Side-chain substitutions in an antibody Fv against RelE

The target was the addiction module toxin RelE from Rhodospirillales: MTIVETRAFISRAADLMDEDDRDALKTMLAADPECGAVMRGTGGVRKVRVALQGRGKSGGARVVYYYRNEAMPLFLLTVFAKTEKDNLSRAERNDLAALVQVLVDTYGKRP

The starting Fv, with heavy (HC) and light (LC) chains each numbered sequentially, was: VH: QVQLVQSGAEVKKPGASVKVSCKAFGYTQHIVMPHWVRQAPGQGLEWVGWIFDPFGLPNYAQKFQGRVTMTRDTSISTAYMELSRLRSDDTAVYYCAREVLIYGGIDIWGQGTMVTVSS VL: DIQMTQSPSSVSASVGDRVTIACRASESIDFYLNWYQQRPGKAPQLLIYANKHLFSGVPSRFSGSGSGTDFTLTINSLQPEDFATYYCQQSTVVNYTFGGGTKLEIK

This is the structural model for those sequences.
Amino acid sequence: MTIVETRAFISRAADLMDEDDRDALKTMLAADPECGAVMRGTGGVRKVRVALQGRGKSGGARVVYYYRNEAMPLFLLTVFAKTEKDNLSRAERNDLAALVQVLVDTYGKRP
Amino acid sequence: QVQLVQSGAEVKKPGASVKVSCKAFGYTQHIVMPHWVRQAPGQGLEWVGWIFDPFGLPNYAQKFQGRVTMTRDTSISTAYMELSRLRSDDTAVYYCAREVLIYGGIDIWGQGTMVTVSS
Amino acid sequence: DIQMTQSPSSVSASVGDRVTIACRASESIDFYLNWYQQRPGKAPQLLIYANKHLFSGVPSRFSGSGSGTDFTLTINSLQPEDFATYYCQQSTVVNYTFGGGTKLEIK
Repeated sequence: MTIVETRAFISRAADLMDEDDRDALKTMLAADPECGAVMRGTGGVRKVRVALQGRGKSGGARVVYYYRNEAMPLFLLTVFAKTEKDNLSRAERNDLAALVQVLVDTYGKRP
Repeated sequence: QVQLVQSGAEVKKPGASVKVSCKAFGYTQHIVMPHWVRQAPGQGLEWVGWIFDPFGLPNYAQKFQGRVTMTRDTSISTAYMELSRLRSDDTAVYYCAREVLIYGGIDIWGQGTMVTVSS
Repeated sequence: DIQMTQSPSSVSASVGDRVTIACRASESIDFYLNWYQQRPGKAPQLLIYANKHLFSGVPSRFSGSGSGTDFTLTINSLQPEDFATYYCQQSTVVNYTFGGGTKLEIK
């Protein structure tokens, strides 16, 4: 399975996750790419909670990713701490749907 | 094919603000992951910042923190950069650009907008 | 911020020459290094992304190499249209940074 980190994910992960946290995330998603819950109105973007090493915080981080099938990579889109944000607005959901469409058009398998 | 068209040149006095627009045309008209890059006359490229579409949370280069605001309106496929408290050393061409390559390559650039700040 | 240092700042070369341009990062950027060409009066254009991948429509005489902190852009068999300024740019972390540029003059 190919897992690709967007620049947005890398930037935000630098503040929230160490290398071990990121490796654990990739291992978990490689084993079960559909483990995150689909967020409504996003065109299939998923959210999964991960624990942060050494933080002891109950909420951990929320990882936002897109997985369609084995024909294209799984995309790590962003990450945020539970205390930063609890839910996505309608505008944010629409933006994710637009991003998904660009990813499918750019990286989706074609003849 | 995607094309980014920017608003016209601006001449401003020190202390004023400027707002540059960037409209996308073509196959996929969404302004997703817009970047702004500037270039002072005879100088190199300088990244100003970007706004990540899904959360609307901008990231600005440190030297522009507190003076720049980046927004977008996906309904009209347009991104905006506003720079306030202008100084003479803000004189530059300001490029909007779109990143669609997930490795951070900025593959589609606007034509640039000259902003001149003079007393 | 990650500093990107390019060398040389300018180079003169003849058509047919092989030219190399170096780019050094102040800390490891893995392979997240992009190269741009900017002709006078024009917007920059992406040449190479992720260190080694030619962007669509870029001639095969361009190539990228290196990893970690030290990267090289190579132009094999220089052509008249290659007269331009070349920039490297890191995309490992947000606050993208560009190198200072290398002006290539054809003589």

All structures and binding effects described here were predicted computationally, not measured in the laboratory.

The first mutant combined HC L57I with LC H53S and V94A, and predicted affinity rose. The starting Fv had no reliable placement on RelE, whereas HC Ile57 now rested against target Arg12 and LC Ala94 against target Ser11. LC Ser53 made no consistent contact. The smaller alanine may have allowed a closer approach, although no substitution was tested alone. This mutant became the template.

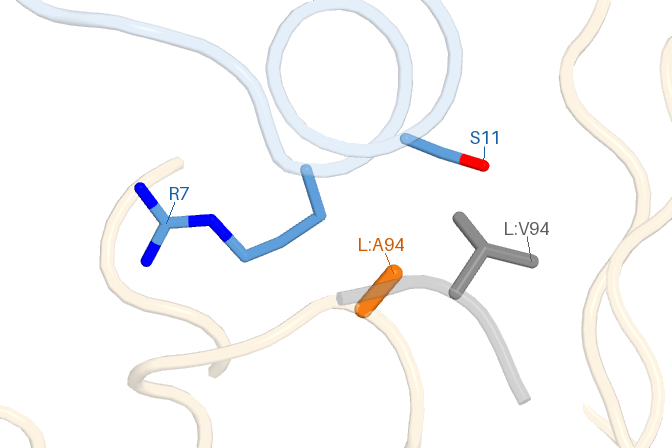
LC V94A is shown near target Arg7 and Ser11, with the old side chain gray, the new one orange and target residues blue. Dashes in these pictures mark polar contacts in a single prediction; some don't hold up in repeat predictions, and the text doesn't count them.

With HC H30F, L101Q and I102L, predicted affinity fell sharply. In the template, HC His30 lay against target Ala98, HC Leu101 grazed target Tyr107, and HC Ile102 nestled among target Val4, Phe75 and Tyr107. The mutant could not be placed reliably. Leucine preserved hydrophobicity but moved the side-chain branch, so shape may have mattered, as may the bulk or polarity introduced by the other changes.

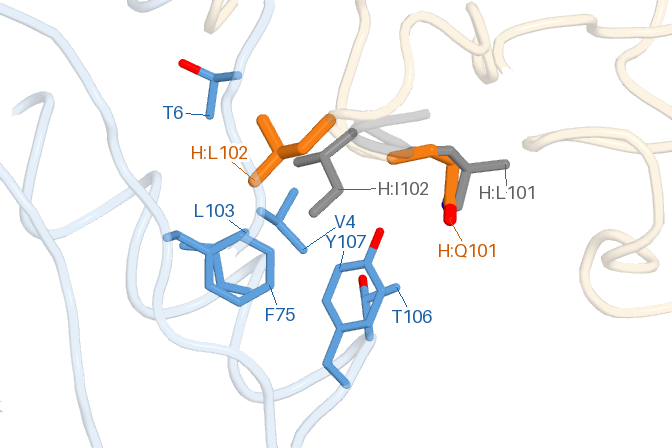
HC I102L and L101Q are shown with target Val4, Phe75 and Tyr107.

The HC F55S and E99Q mutant greatly underperformed the template in silico and had no well-defined binding mode. HC Phe55 had covered target Thr78, Phe80, Leu88, Glu92 and Leu96, a broad patch that a small, polar serine probably could not fill. HC Glu99 had only brushed target Arg7, but glutamine removed a complementary charge.

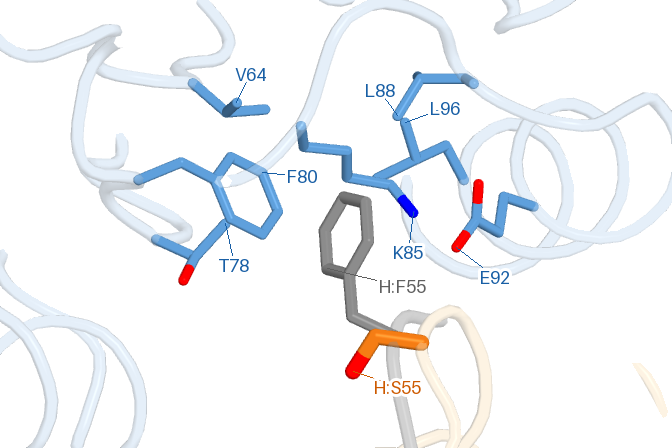
HC F55S is overlaid on the template's pose beside target Phe80, Leu88 and Leu96.

Pairing HC V32S with W50L also lowered predicted affinity steeply. HC Val32 had met target Leu99 and Val102, while HC Trp50 had spanned target Arg7, Ala8 and Ser11. No convincing complex remained, plausibly because serine suited the aliphatic neighbors poorly and leucine lacked the broad face of the indole.

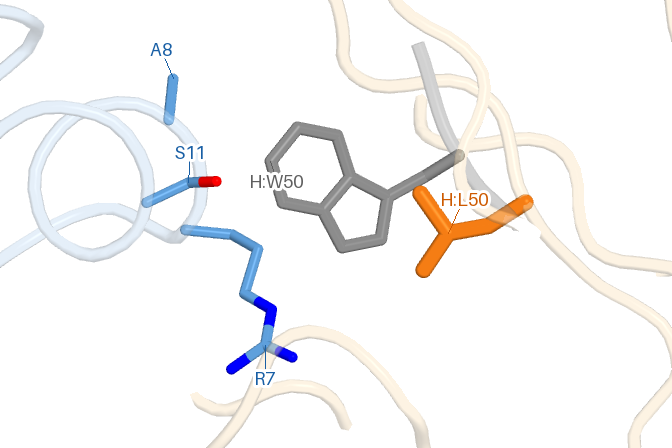
HC W50L is shown with target Arg7, Ala8 and Ser11.

HC I102M with LC S91R caused a large fall in predicted affinity and left the docking uncertain. Flexible methionine may have fitted target Val4, Phe75 and Tyr107 less snugly than isoleucine. LC Ser91 had formed a backbone hydrogen bond with target Arg7, so arginine there could have brought both crowding and charge repulsion.

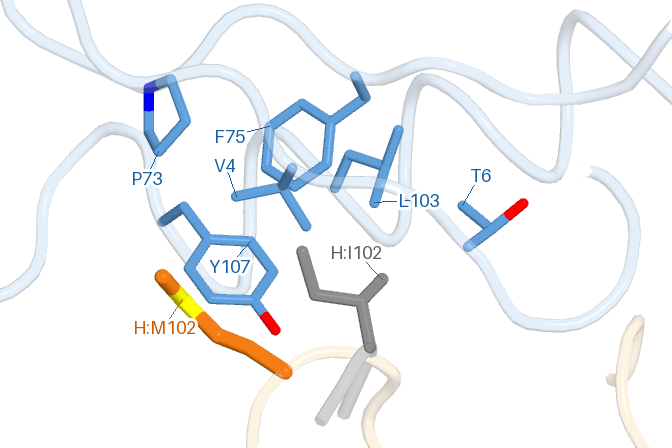
HC I102M is shown among target Val4, Phe75 and Tyr107.

A mutant carrying HC P54L and I102T underperformed by a wide margin in silico, again without a dependable orientation. HC Pro54 had sat against target Asp95 and Leu96, and replacing its rigid ring may have loosened CDR-H2. Threonine at HC 102 kept isoleucine's branching but offered a hydroxyl to a hydrophobic patch.

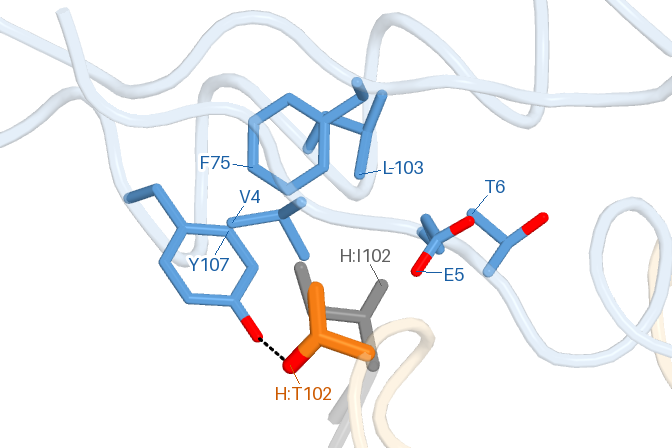
HC I102T is shown near target Val4, Phe75 and Tyr107.

Predicted affinity fell, though less steeply, with HC L101I and LC S91T. HC 101 exchanged a glancing contact with target Tyr107 for packing against target Thr6, and LC Thr91 retained the backbone hydrogen bond to target Arg7. The cost may have arisen elsewhere: LC Tyr32 lost contact with that arginine, and HC Asp53 approached the like charge of target Asp95.

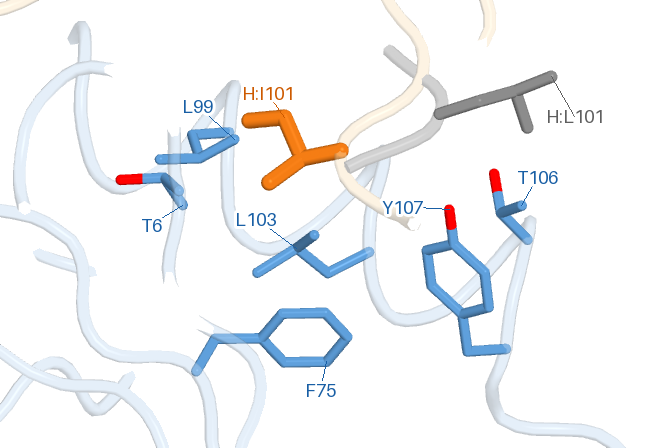
HC L101I is shown with target Thr6 and Tyr107.

Combining HC E99D with LC Y32R and Y96L sharply reduced predicted affinity. Both LC tyrosines had leaned on target Arg7, with HC Glu99 at its edge. The mutant removed the rings, shortened the acid and added a positive charge, which together might explain why no credible complex emerged.

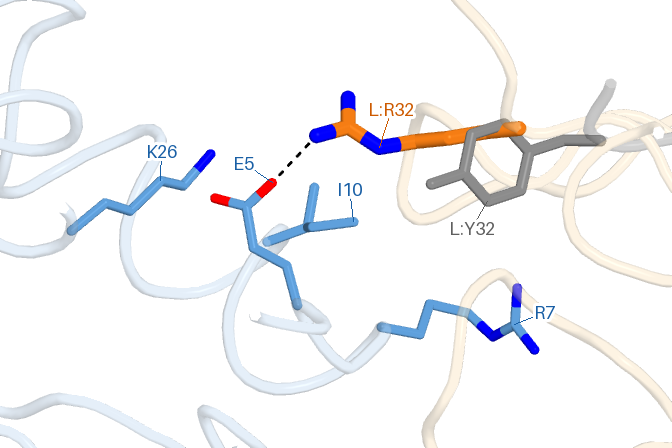
LC Y32R is shown near target Glu5, Arg7 and Ile10.

HC F55L, E99D and Y103P together fell far short of the template in silico, and the binding mode became unclear. Leucine probably covered less of the patch around target Phe80 than phenylalanine had. HC Tyr103 had only skimmed target Val4 and Arg7, but proline could have reshaped CDR-H3, the loop that also bore the shortened acid.

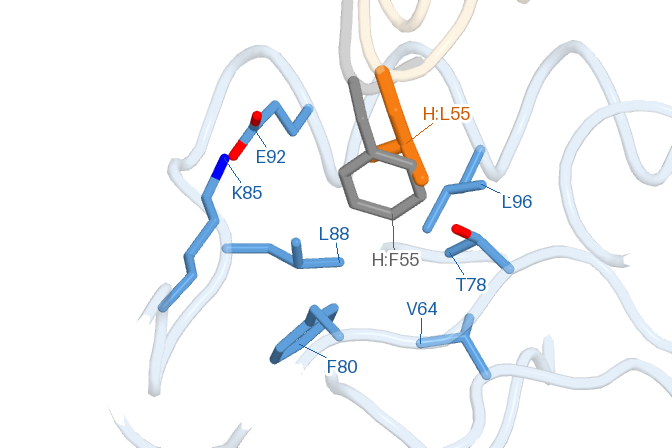
HC F55L is shown beside target Phe80, Leu88 and Leu96.

With LC V93T and Y96D, predicted affinity rose sharply. LC Asp96 formed a salt bridge with target Arg7, where tyrosine had simply packed, and LC 93 went from a marginal contact to a backbone hydrogen bond with the same arginine. HC Glu99 also gained a salt bridge to it, and HC Met33 reached target Ala8. Surrounding the positive guanidinium with carboxylates apparently outweighed the lost LC Tyr32 packing and LC Ser91 hydrogen bond. Both substitutions entered the template, their separate contributions unresolved.

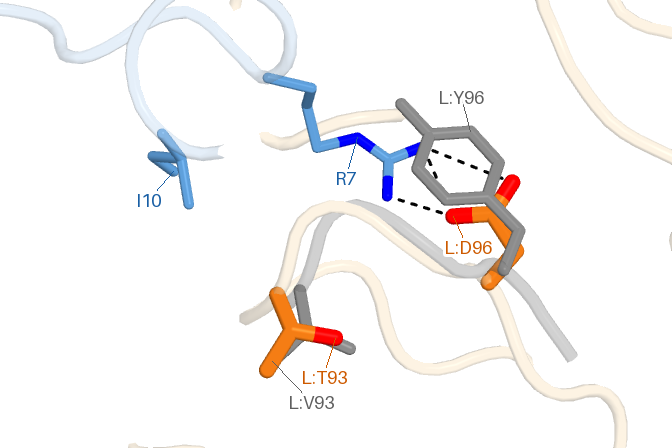
LC Y96D and V93T are shown with target Arg7 and Ile10.

Against this template, HC F52L, P54L and I102T greatly underperformed in silico. HC Leu52 kept target Ala8 but lost Leu99, and HC Leu54 kept target Leu96 but lost Asp95 and Leu99. HC 102 moved from target Val4 and Tyr107 to Thr6 and Phe75, while HC Val100 lost its backbone hydrogen bond to target Tyr107. Thinner packing along the target helix was a likely cause.

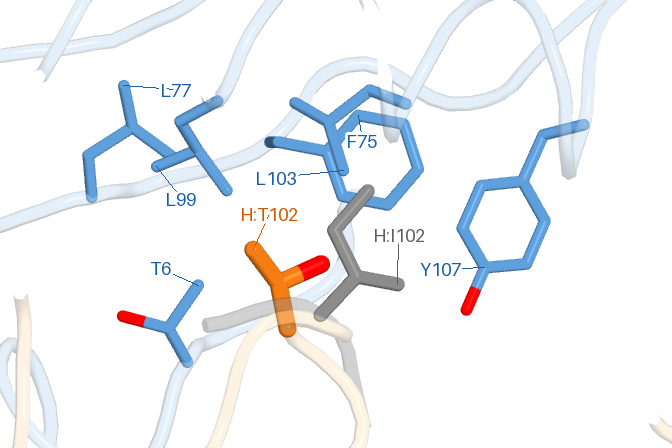
HC I102T is shown near target Thr6, Phe75 and Tyr107, with the template overlaid on the mutant's pose.

HC H30T with E99N produced a steep fall in predicted affinity. HC His30 had grazed target Val102, whereas threonine settled against target Ala98. HC Asn99, shorter than glutamate and neutral, gave up the salt bridge and scarcely reached target Arg7. That loss, with reduced packing at target Ala8, Ser11 and Leu99, seemingly outweighed new contacts at target Val102, Asp105 and Tyr107.

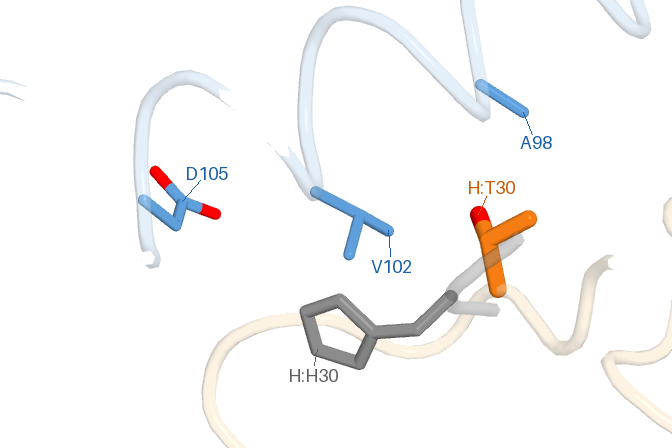
HC H30T is shown with target Ala98, Val102 and Asp105.

The LC S91R and D96L mutant underperformed heavily in silico and could not be positioned with confidence. Leucine removed the LC carboxylate paired with target Arg7, while arginine replaced a serine at the fringe of that site. Together they probably made an attractive pocket inhospitable to positive charge.

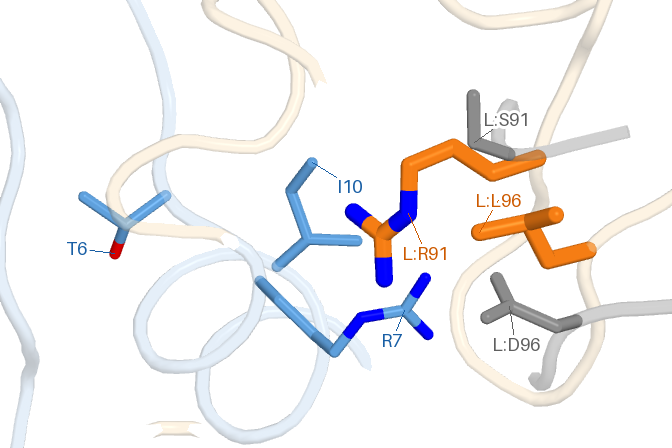
LC S91R and D96L are shown near target Thr6, Arg7 and Ile10.

When HC H30T was paired with LC S91T, predicted affinity rose, and the mutant became the template. HC 30 again traded a faint contact with target Val102 for packing against target Ala98. LC Thr91 pressed against target Arg7, which serine had only brushed, perhaps through its extra methyl group. Each substitution had appeared in an underperforming mutant, suggesting that its partner or the surrounding template had shaped the earlier result.

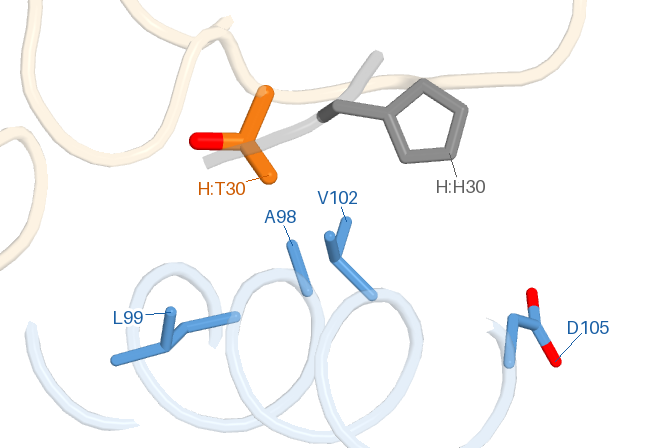
HC H30T is shown beside target Ala98, Leu99 and Val102.

HC E99D with L101V lowered predicted affinity greatly. HC Asp99 still touched target Arg7 but formed no salt bridge, suggesting that charge was insufficient without glutamate's reach. HC 101 left target Thr6 and only skimmed target Glu5 and Tyr107. The Fv shifted, gaining hydrogen bonds to target Glu5 through HC Tyr103 and LC Tyr32 but losing packing through HC Val32 and Met33. Either substitution could have driven the movement.

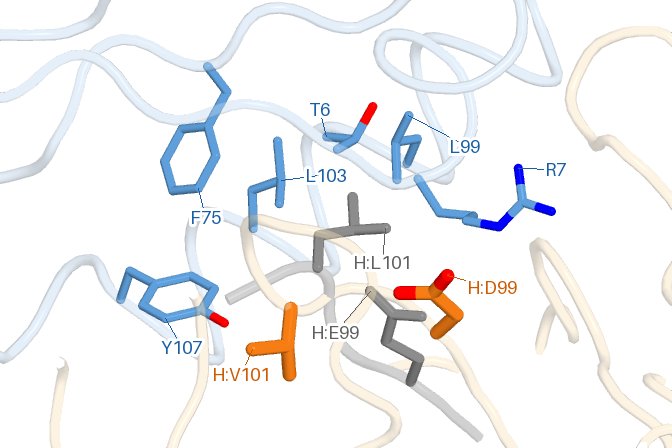
HC L101V and E99D are shown with target Thr6, Arg7 and Tyr107.

The best design carried HC H30T and L57I with LC H53S, S91T, V93T, V94A and Y96D. It far outperformed the starting Fv in silico and had a confidently modelled interface: VH: QVQLVQSGAEVKKPGASVKVSCKAFGYTQTIVMPHWVRQAPGQGLEWVGWIFDPFGIPNYAQKFQGRVTMTRDTSISTAYMELSRLRSDDTAVYYCAREVLIYGGIDIWGQGTMVTVSS VL: DIQMTQSPSSVSASVGDRVTIACRASESIDFYLNWYQQRPGKAPQLLIYANKSLFSGVPSRFSGSGSGTDFTLTINSLQPEDFATYYCQQTTTANDTFGGGTKLEIK

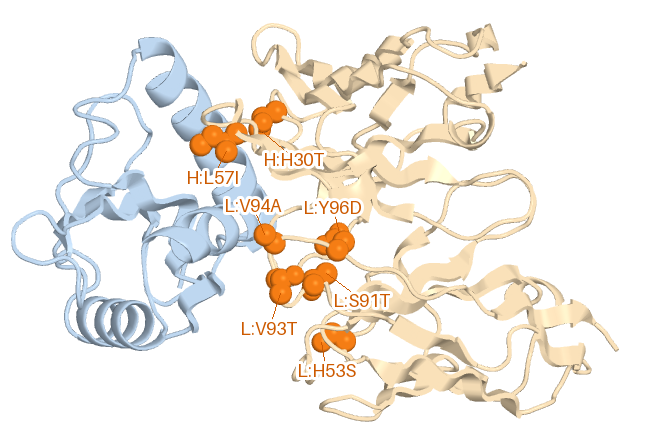
The final complex is shown with RelE pale blue, the Fv pale orange and substituted side chains as orange spheres.

The predictions favored an acidic pocket for target Arg7, with salt bridges from HC Glu99 and LC Asp96, packing from LC Thr91 and a backbone hydrogen bond from LC Thr93. HC Met33 and Trp50 supplied broad nonpolar surfaces alongside.

They also favored hydrophobic coverage of the target helix from Glu92 to Tyr107 and the adjoining strands, using aromatic HC Phe52 and Phe55, compact HC Thr30, Val32 and Pro54, and branched HC Val100 and Ile102. Framework HC Arg72 and Thr74 provided polar partners for target Asp95. The changes to avoid, inferred from combined substitutions, were adding positive charge near target Arg7, shortening or neutralizing HC Glu99, shrinking the HC interface aromatics, and replacing HC Pro54, Leu101 or Ile102.